The target is ribose 5-phosphate isomerase B.

Target sequence: MIFLGSDHAGFELKESIKNYLKEKGINYLDMGTDSLKSVDYPDYALKVAEKVKADDDKNSFGILVCGTGIGMEIAANKINGIRAALAYDEYTAEVAKKHNNANVLTLGGRTTTPTEAIRYIDKFMSSGYEGGRHEDRISKIASMEKLKD

Starting nanobody sequence: QVQLQESGGGLVQAGGSLRLSCATSTHLKKLYRVAWFRQAPGKEREFVAVLLVEKNKTDYANSVKNRFTISRDNAKNTVYLQMNSLKPEDTAVYYCAAEVEYSEGSQEASGFNWGQGTQVTVSS

In silico complex, binder last:
């Protein structure tokens, strides 16, 4: 399952992503926003992050879109258990999964064309987490979440 | 607020060409992106083409790829849509939309600012 969210700056790119997922027969849930009217991106980062955390399918992930993807990355990473990664080329989309086991991908509507976004999503989906020494680093990240208390 | 004015629409025979213009009231450098959308009667508005200004990247809907070209003239603060090999299914009102880096007289980021649209009719 893919959980989608955007603010107003990411709305059109999110709609292009939805069209692609429909054409490929890939299941998704769109958490909003649903228009170009101004909204607060952290609200949608939270909605998607909570869905990703609650889902039993280990292959489920979120896609969050704002102007640059940076705000969504920051906001989503405040939610314990979320590893959000900004993709800005095919390599970063690939290693977001392979090395970082990201469960949320973020994209920028002002910096990424629809064709590029589709390529990044495909690369992310086709990549497998490599584990091994990467897990040691991810475990340290998970431990940092406890320090916030 | 950025003002957008489309022009260049009209009636053309299938296989023909038109060039749409979108004149902006501000320098193109102040825009994050400029896009063309179209809406046919009884249908939802659909994406046609986009120019990401800072990255100088362009992209197109599959239905118009290799027939339409988005371009710009910075000196004239104008974005163009060159439409070649037109088909009757290209008949629609075409809208220019721009996202400004900042609105004149505003400190808030906003969504797209829209023009009024220009009619393109392609006869068979």
């Amino acid at each position: 399952m893919i959980f989608l969210g955007s603010d107003h700056a990411g709305f059109e790119l999110k709609e292009s992503i939805k069209n692609y997922l429909k054409e490929k027969g890939i299941n998704y849930l769109d958490m909003g926003t649903d228009s170009l009217k101004s909204v607060d991106y952290p609200d949608y980062a939270l909605k998607v992050a909570e869905k990703v955390k609650a889902d039993d399918d280990k292959n489920s992930f979120g896609i969050l879109v704002c102007g640059t993807g940076i705000g969504m990355e920051i906001a989503a990473n405040k939610i314990n258990g979320i590893r959000a990664a900004l993709a800005y080329d095919e390599y970063t989309a690939e290693v977001a999964k392979k090395h970082n086991n990201a469960n949320v991908l973020t994209l920028g509507g002002r910096t990424t064309t629809p064709t590029e976004a589709i390529r990044y999503i495909d690369k992310f989906m086709s990549s497998g987490y490599e584990g091994g020494r990467h897990e040691d680093r991810i475990s340290k990240i998970a431990s940092m979440e406890k320090l916030k208390d | 607020q950025v003002q957008l004015q489309e022009s260049g629409g009209g009636l053309v025979q299938a296989g023909g060409s038109l060039r749409l213009s979108c004149a902006t009231s501000t320098h193109l450098k102040k825009l994050y992106r400029v896009a063309w959308f179209r809406q046919a009667p009884g249908k939802e508005r659909e994406f046609v083409a986009v120019l990401l200004v800072e990255k100088n990247k362009t992209d197109y809907a599959n239905s118009v790829k290799n027939r339409f070209t988005i371009s710009r003239d910075n000196a004239k603060n104008t974005v163009y849509l060159q439409m070649n090999s037109l088909k009757p299914e290209d008949t629609a009102v075409y809208y220019c939309a721009a996202e400004v880096e900042y609105s004149e007289g505003s400190q808030e980021a906003s969504g797209f600012n829209w023009g009024q649209g220009t009619q393109v009719t392609v006869s068979s």

Every structure and binding effect described here is a computational prediction, not a measurement.

## Step 1: L52K/K55R/K57V

Were L52K/K55R/K57V adopted, the prediction ran, the target would be held far more weakly. Binder Leu52 had lain along the target's Arg110–Thr113 loop, Lys55 against target Thr111, and Lys57 in a salt bridge with target Glu116. The variant could not be placed reliably, so the loss was not traceable to one substitution.

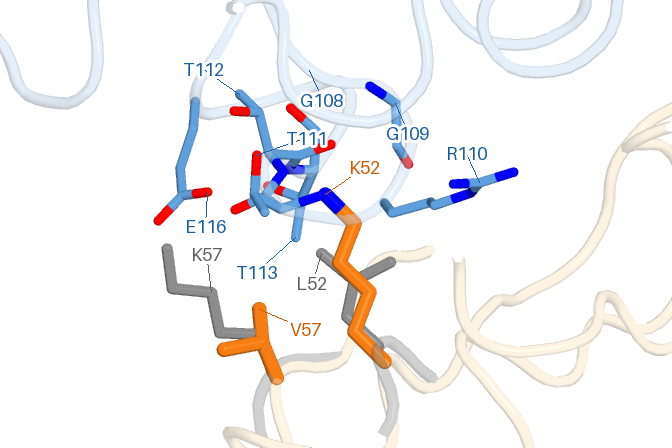
L52K/K57V overlaid on the earlier pose near target Arg110–Thr113 and Glu116, with old side chains gray, new ones orange and target residues blue. In every panel, a dashed line is a polar contact in that particular model; the text goes by what most predictions agree on, which may be fewer bonds.

## Step 2: Y32F/R33H/F112M

The binder was altered by Y32F/R33H/F112M, and its predicted grip loosened. Its Phe32 still met target Arg110, and its Met112 touched target Glu12 as well as Leu36. Binder His33 hydrogen-bonded to target Glu12 but lacked the arginine's bonds to the target backbone at Ala9 and Gly109, possibly a poor exchange.

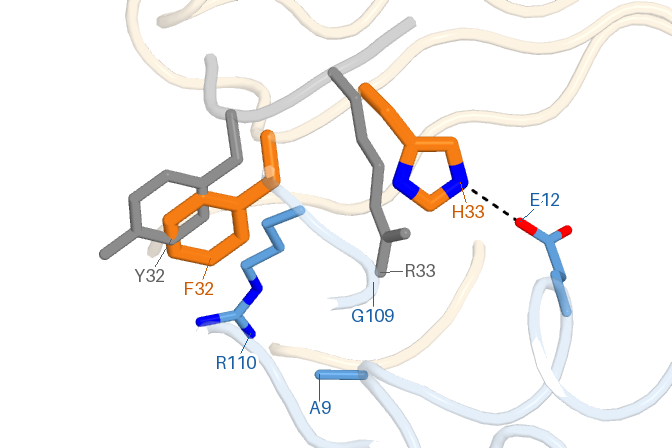
Y32F/R33H beside target Ala9, Glu12, Gly109 and Arg110.

## Step 3: R33G/T58S

As long as it included R33G/T58S, the binder was expected to fall far short of the running best. Its residue 58 only grazed target Thr113 in either form, whereas Gly33 kept none of the arginine's contacts with target Ala9, Gly109 and Arg110. Removing that side chain was the likelier cause.

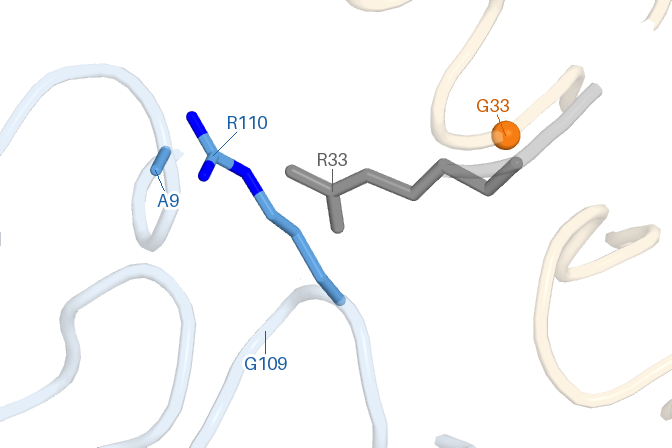
R33G beside target Ala9, Gly109 and Arg110.

## Step 4: L52K/F112V

L52K/F112V was evaluated for its effect on binding, and the computed verdict was strongly unfavorable. Two hydrophobic contacts were changed at once, binder Leu52 on the target's Arg110–Thr113 loop and binder Phe112 on target Leu36. No dependable pose showed what replaced them.

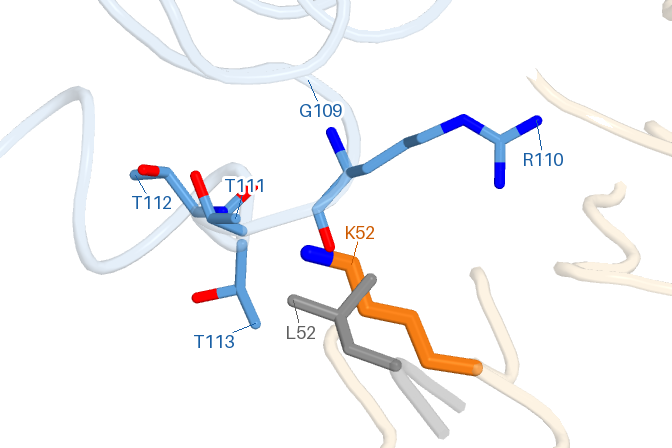
L52K beside target Gly109–Thr113.

## Step 5: R33L/E99K

R33L/E99K on the binder sent predicted binding far below the running best. Leucine could not supply the hydrogen bonds of binder Arg33, and lysine put a positive charge where binder Glu99 had paired with target Arg110. Either could have hurt, but the new pose was too uncertain to tell.

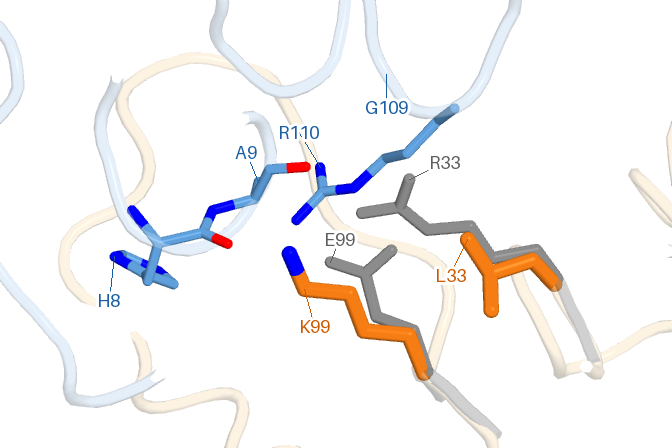
R33L/E99K overlaid on the earlier pose near target Ala9, Gly109 and Arg110.

## Step 6: R33W/L52K/K55R

With R33W/L52K/K55R adopted, the target was predicted to be held more tightly. The pose shifted. Binder Trp33 kept a hydrogen bond to the backbone of target Ala9 and rested against Glu12. Where leucine had only packed, binder Lys52 formed a salt bridge with target Glu12 and bonded to the backbone of Gly109 and Thr112. Binder Arg55 engaged the target's Thr111 backbone and Glu116, as binder Lys57 withdrew from them, and framework Glu44 gained a salt bridge with target Lys22.

L52K/K55R had fared badly in step 1, alongside binder Arg33 and Val57. Perhaps replacing Arg33 with a neutral ring let a lysine settle at the same loop without a competing positive charge. All three substitutions were carried forward.

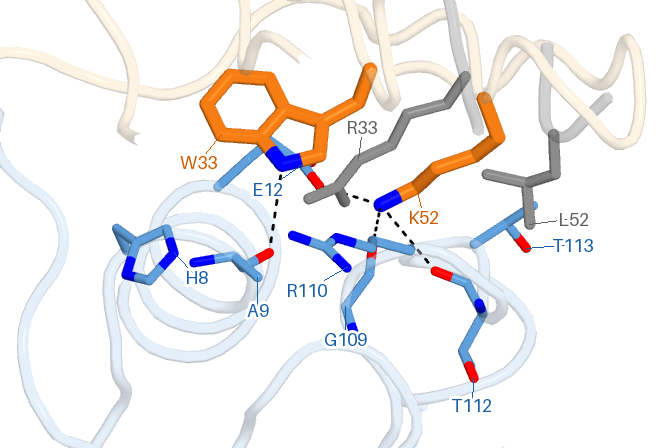
R33W/L52K beside target Ala9, Glu12, Gly109 and Thr112.

## Step 7: V50I/R55T

The binder was altered by V50I/R55T, which greatly loosened its modelled grip. No trustworthy pose emerged. Threonine was probably too short to reach target Glu116 as Arg55 had, and isoleucine may have crowded the spot where binder Val50 met target Glu12 and Pro114.

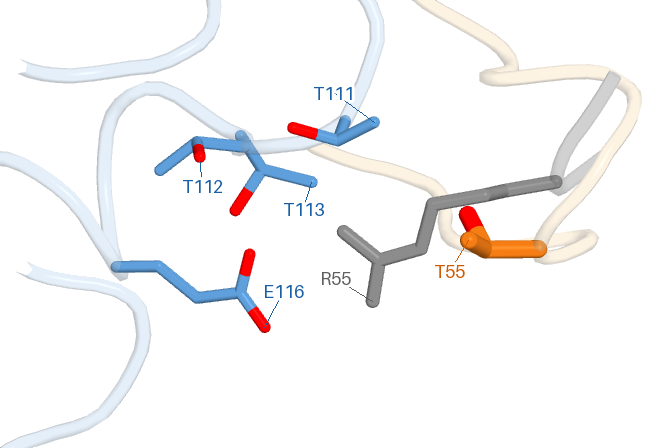
R55T beside target Thr111–Thr113 and Glu116.

## Step 8: K52N/F112V

While it carried K52N/F112V, the binder was predicted to underperform the running best. Its Asn52 bonded to the backbone of target Arg110 but gave up the lysine's backbone bonds and salt bridge with target Glu12. Its Val112 kept target His8 and Phe11 while losing Ser35 and Leu36. The missing charge was a plausible cause, though it was not tested alone.

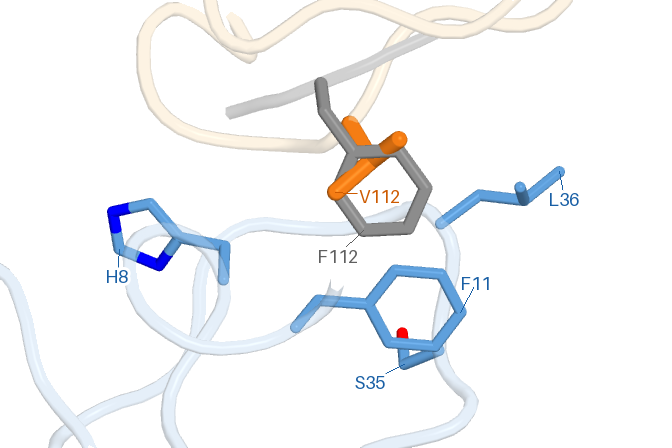
F112V beside target His8, Phe11, Ser35 and Leu36.

## Step 9: W33Y/V100L/F112V

When W33Y/V100L/F112V was evaluated, the predicted effect on binding was very unfavorable. Binder Val100 had made no lasting contact, so suspicion fell on shrinking Trp33, which met target Ala9 and Glu12, perhaps together with the smaller binder residue 112. Without a reliable pose, this remained an inference.

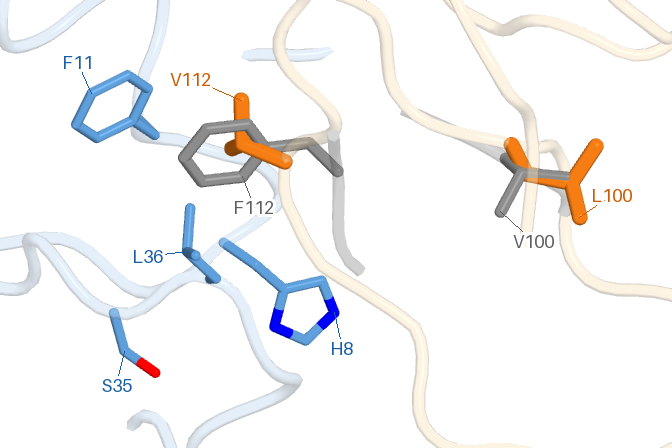
V100L/F112V with target His8, Phe11, Ser35 and Leu36.

## Step 10: K57V/F112V

K57V/F112V on the binder raised predicted binding above the running best, and both substitutions were kept. Binder residue 57 merely brushed target Thr113 before and after, so its lysine had probably become dispensable once Arg55 took over its partners. Binder Val112 lay against target His8, Phe11 and Ser35 but lost Leu36, while framework Phe37 gained target Phe11. These contacts did not clearly explain the gain, but F112V was evidently tolerated in this company.

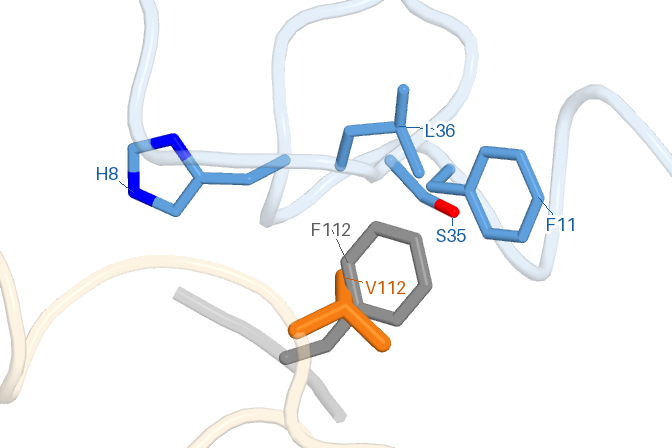
F112V among target His8, Phe11, Ser35 and Leu36.

## Step 11: W33F/D59F/V112T

Had W33F/D59F/V112T been adopted, the expected hold on the target would have been much weaker. Binder Asp59 had hydrogen-bonded to target Thr113 and Thr115, at the start of a helix, where a carboxylate is typically well suited. Phenylalanine could replace neither those bonds nor the one from binder Trp33, which may be why no convincing pose was found.

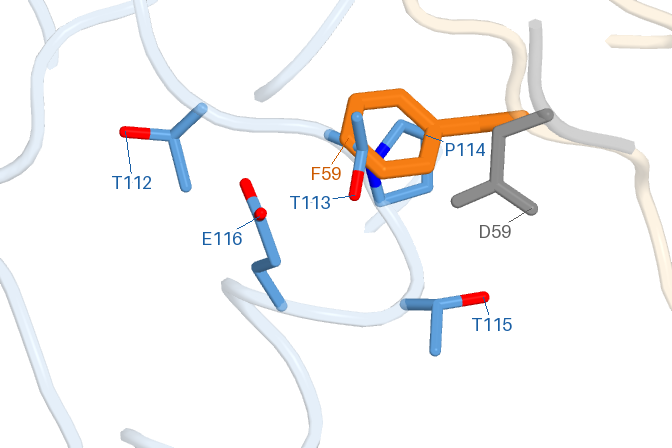
D59F overlaid on the earlier pose near target Thr113, Pro114 and Thr115.

## Step 12: Y32W/V50T

The binder was altered by Y32W/V50T, and its predicted grip tightened. Its Trp32 lay against target Arg110, as the tyrosine had. Its Thr50 kept valine's packing with target Glu12 and Pro114 and added a hydrogen bond to Glu12, which binder Ala35 now touched too. Giving that carboxylate a hydroxyl partner without extra bulk probably helped, although the broader ring may also have contributed. Both substitutions were carried forward.

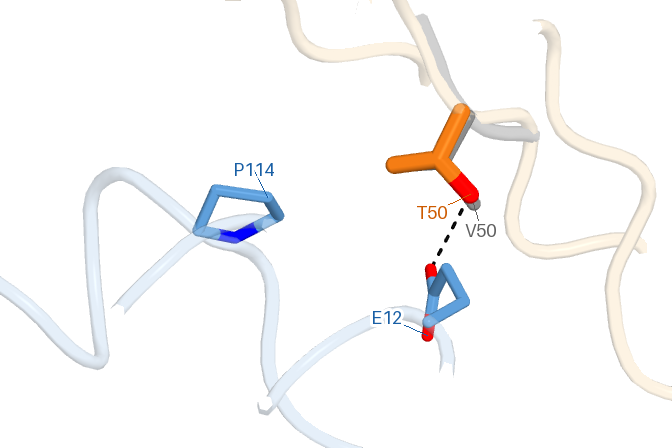
V50T beside target Glu12 and Pro114.

## Step 13: W33Y/K52N/E108Y

As long as W33Y/K52N/E108Y was included, the binder was predicted to trail the running best badly. Its Glu108 had made no stable contact, but its Trp33 and Lys52 had both engaged target Glu12 and the target backbone. Disturbing them together was the likely cause, though the variant's placement was unresolved.

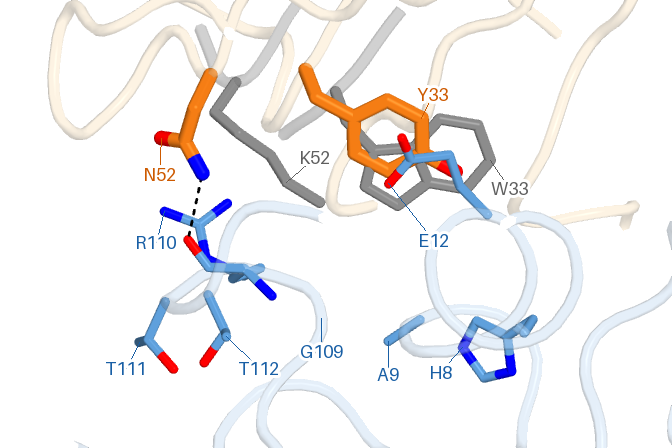
W33Y/K52N beside target Ala9, Glu12 and Gly109–Thr112.

## Step 14: R55N/D59Q

R55N/D59Q was evaluated, and the computed call on binding was strongly unfavorable. Asparagine could not keep the salt bridge from binder Arg55 to target Glu116. Glutamine, longer than aspartate and neutral, may have fitted target Thr113 and Thr115 poorly. No reliable pose separated these possibilities.

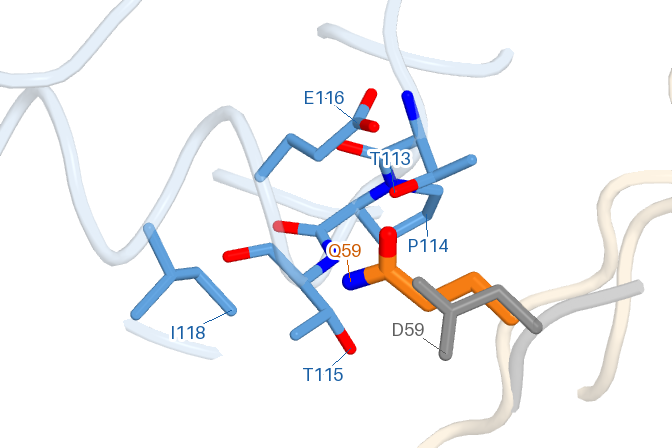
D59Q overlaid on the earlier pose near target Thr113–Glu116.

## Step 15: W32Y/W33Y

W32Y/W33Y on the binder lowered predicted binding against the running best. Its Tyr32 still met target Arg110. Its Tyr33 stayed against target Glu12 but bonded to the backbone of His8 instead of Ala9, and framework Phe37 lost contact with target Glu12. Tryptophan seemed the better fit at one or both positions.

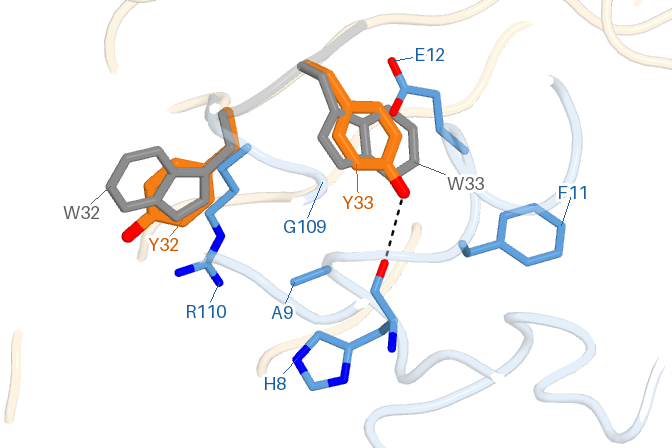
W32Y/W33Y beside target His8, Ala9, Glu12 and Arg110.

## Step 16: T50W/D59N/Q107R

Were T50W/D59N/Q107R adopted, the target would by prediction be held far more weakly. The variant found no credible pose. Tryptophan was probably too large for the space binder Thr50 filled beside target Glu12 and Pro114, and D59N removed the charge facing target Thr115. Binder Gln107 had no steady contact to lose.

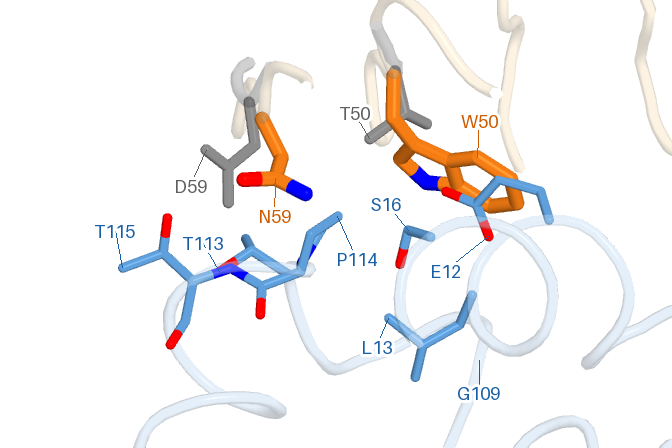
T50W/D59N overlaid on the earlier pose near target Glu12 and Thr113–Thr115.

## Step 17: R55K/E99W/S110Q

The binder was altered by R55K/E99W/S110Q, and its computed grip loosened sharply. R55K preserved a charge, but E99W removed the acid paired with target Arg110, and S110Q replaced the serine bonded to target Ser38. The lost salt bridge would fit with step 5, although the pose was too doubtful to confirm it.

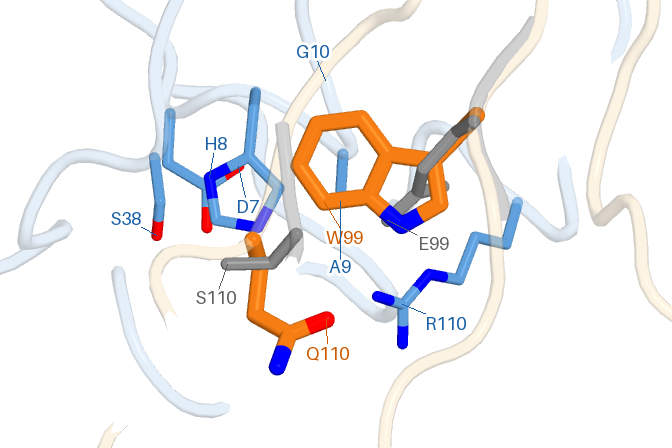
E99W/S110Q beside target Ala9, Ser38 and Arg110.

## The resulting design

The best design came from step 12. It carried Y32W/R33W/V50T/L52K/K55R/K57V/F112V and was predicted to bind far better than the start, with a confidently modelled interface.

Final sequence: QVQLQESGGGLVQAGGSLRLSCATSTHLKKLWWVAWFRQAPGKEREFVATLKVERNVTDYANSVKNRFTISRDNAKNTVYLQMNSLKPEDTAVYYCAAEVEYSEGSQEASGVNWGQGTQVTVSS

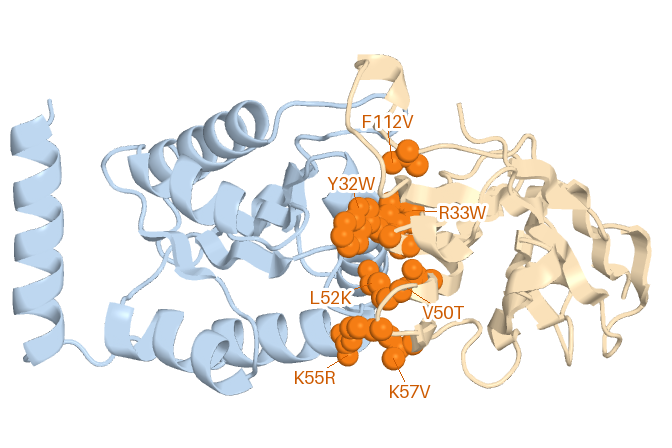
The final complex, with the target pale blue, the binder pale orange and side chains that differ from the start as orange spheres.

The predictions favored a binder that surrounded target Glu12 with a large, hydrogen-bonding aromatic at position 33, a small hydroxyl side chain at 50 and a lysine at 52 that also reached the target backbone. They favored binder Arg55 opposite target Glu116, Asp59 at target Thr113 and Thr115, and Trp32 and Glu99 at target Arg110. Binder Phe37, Val112 and Trp114 supplied hydrophobic packing around target Phe11.

The predictions disfavored variants that shrank binder residue 33, enlarged 50, or removed the final design's charges at 52, 55, 59 or 99. Because substitutions always came in groups, each preference was an inference, and context mattered: L52K, K55R, K57V and F112V all appeared in much poorer variants before being kept with other partners.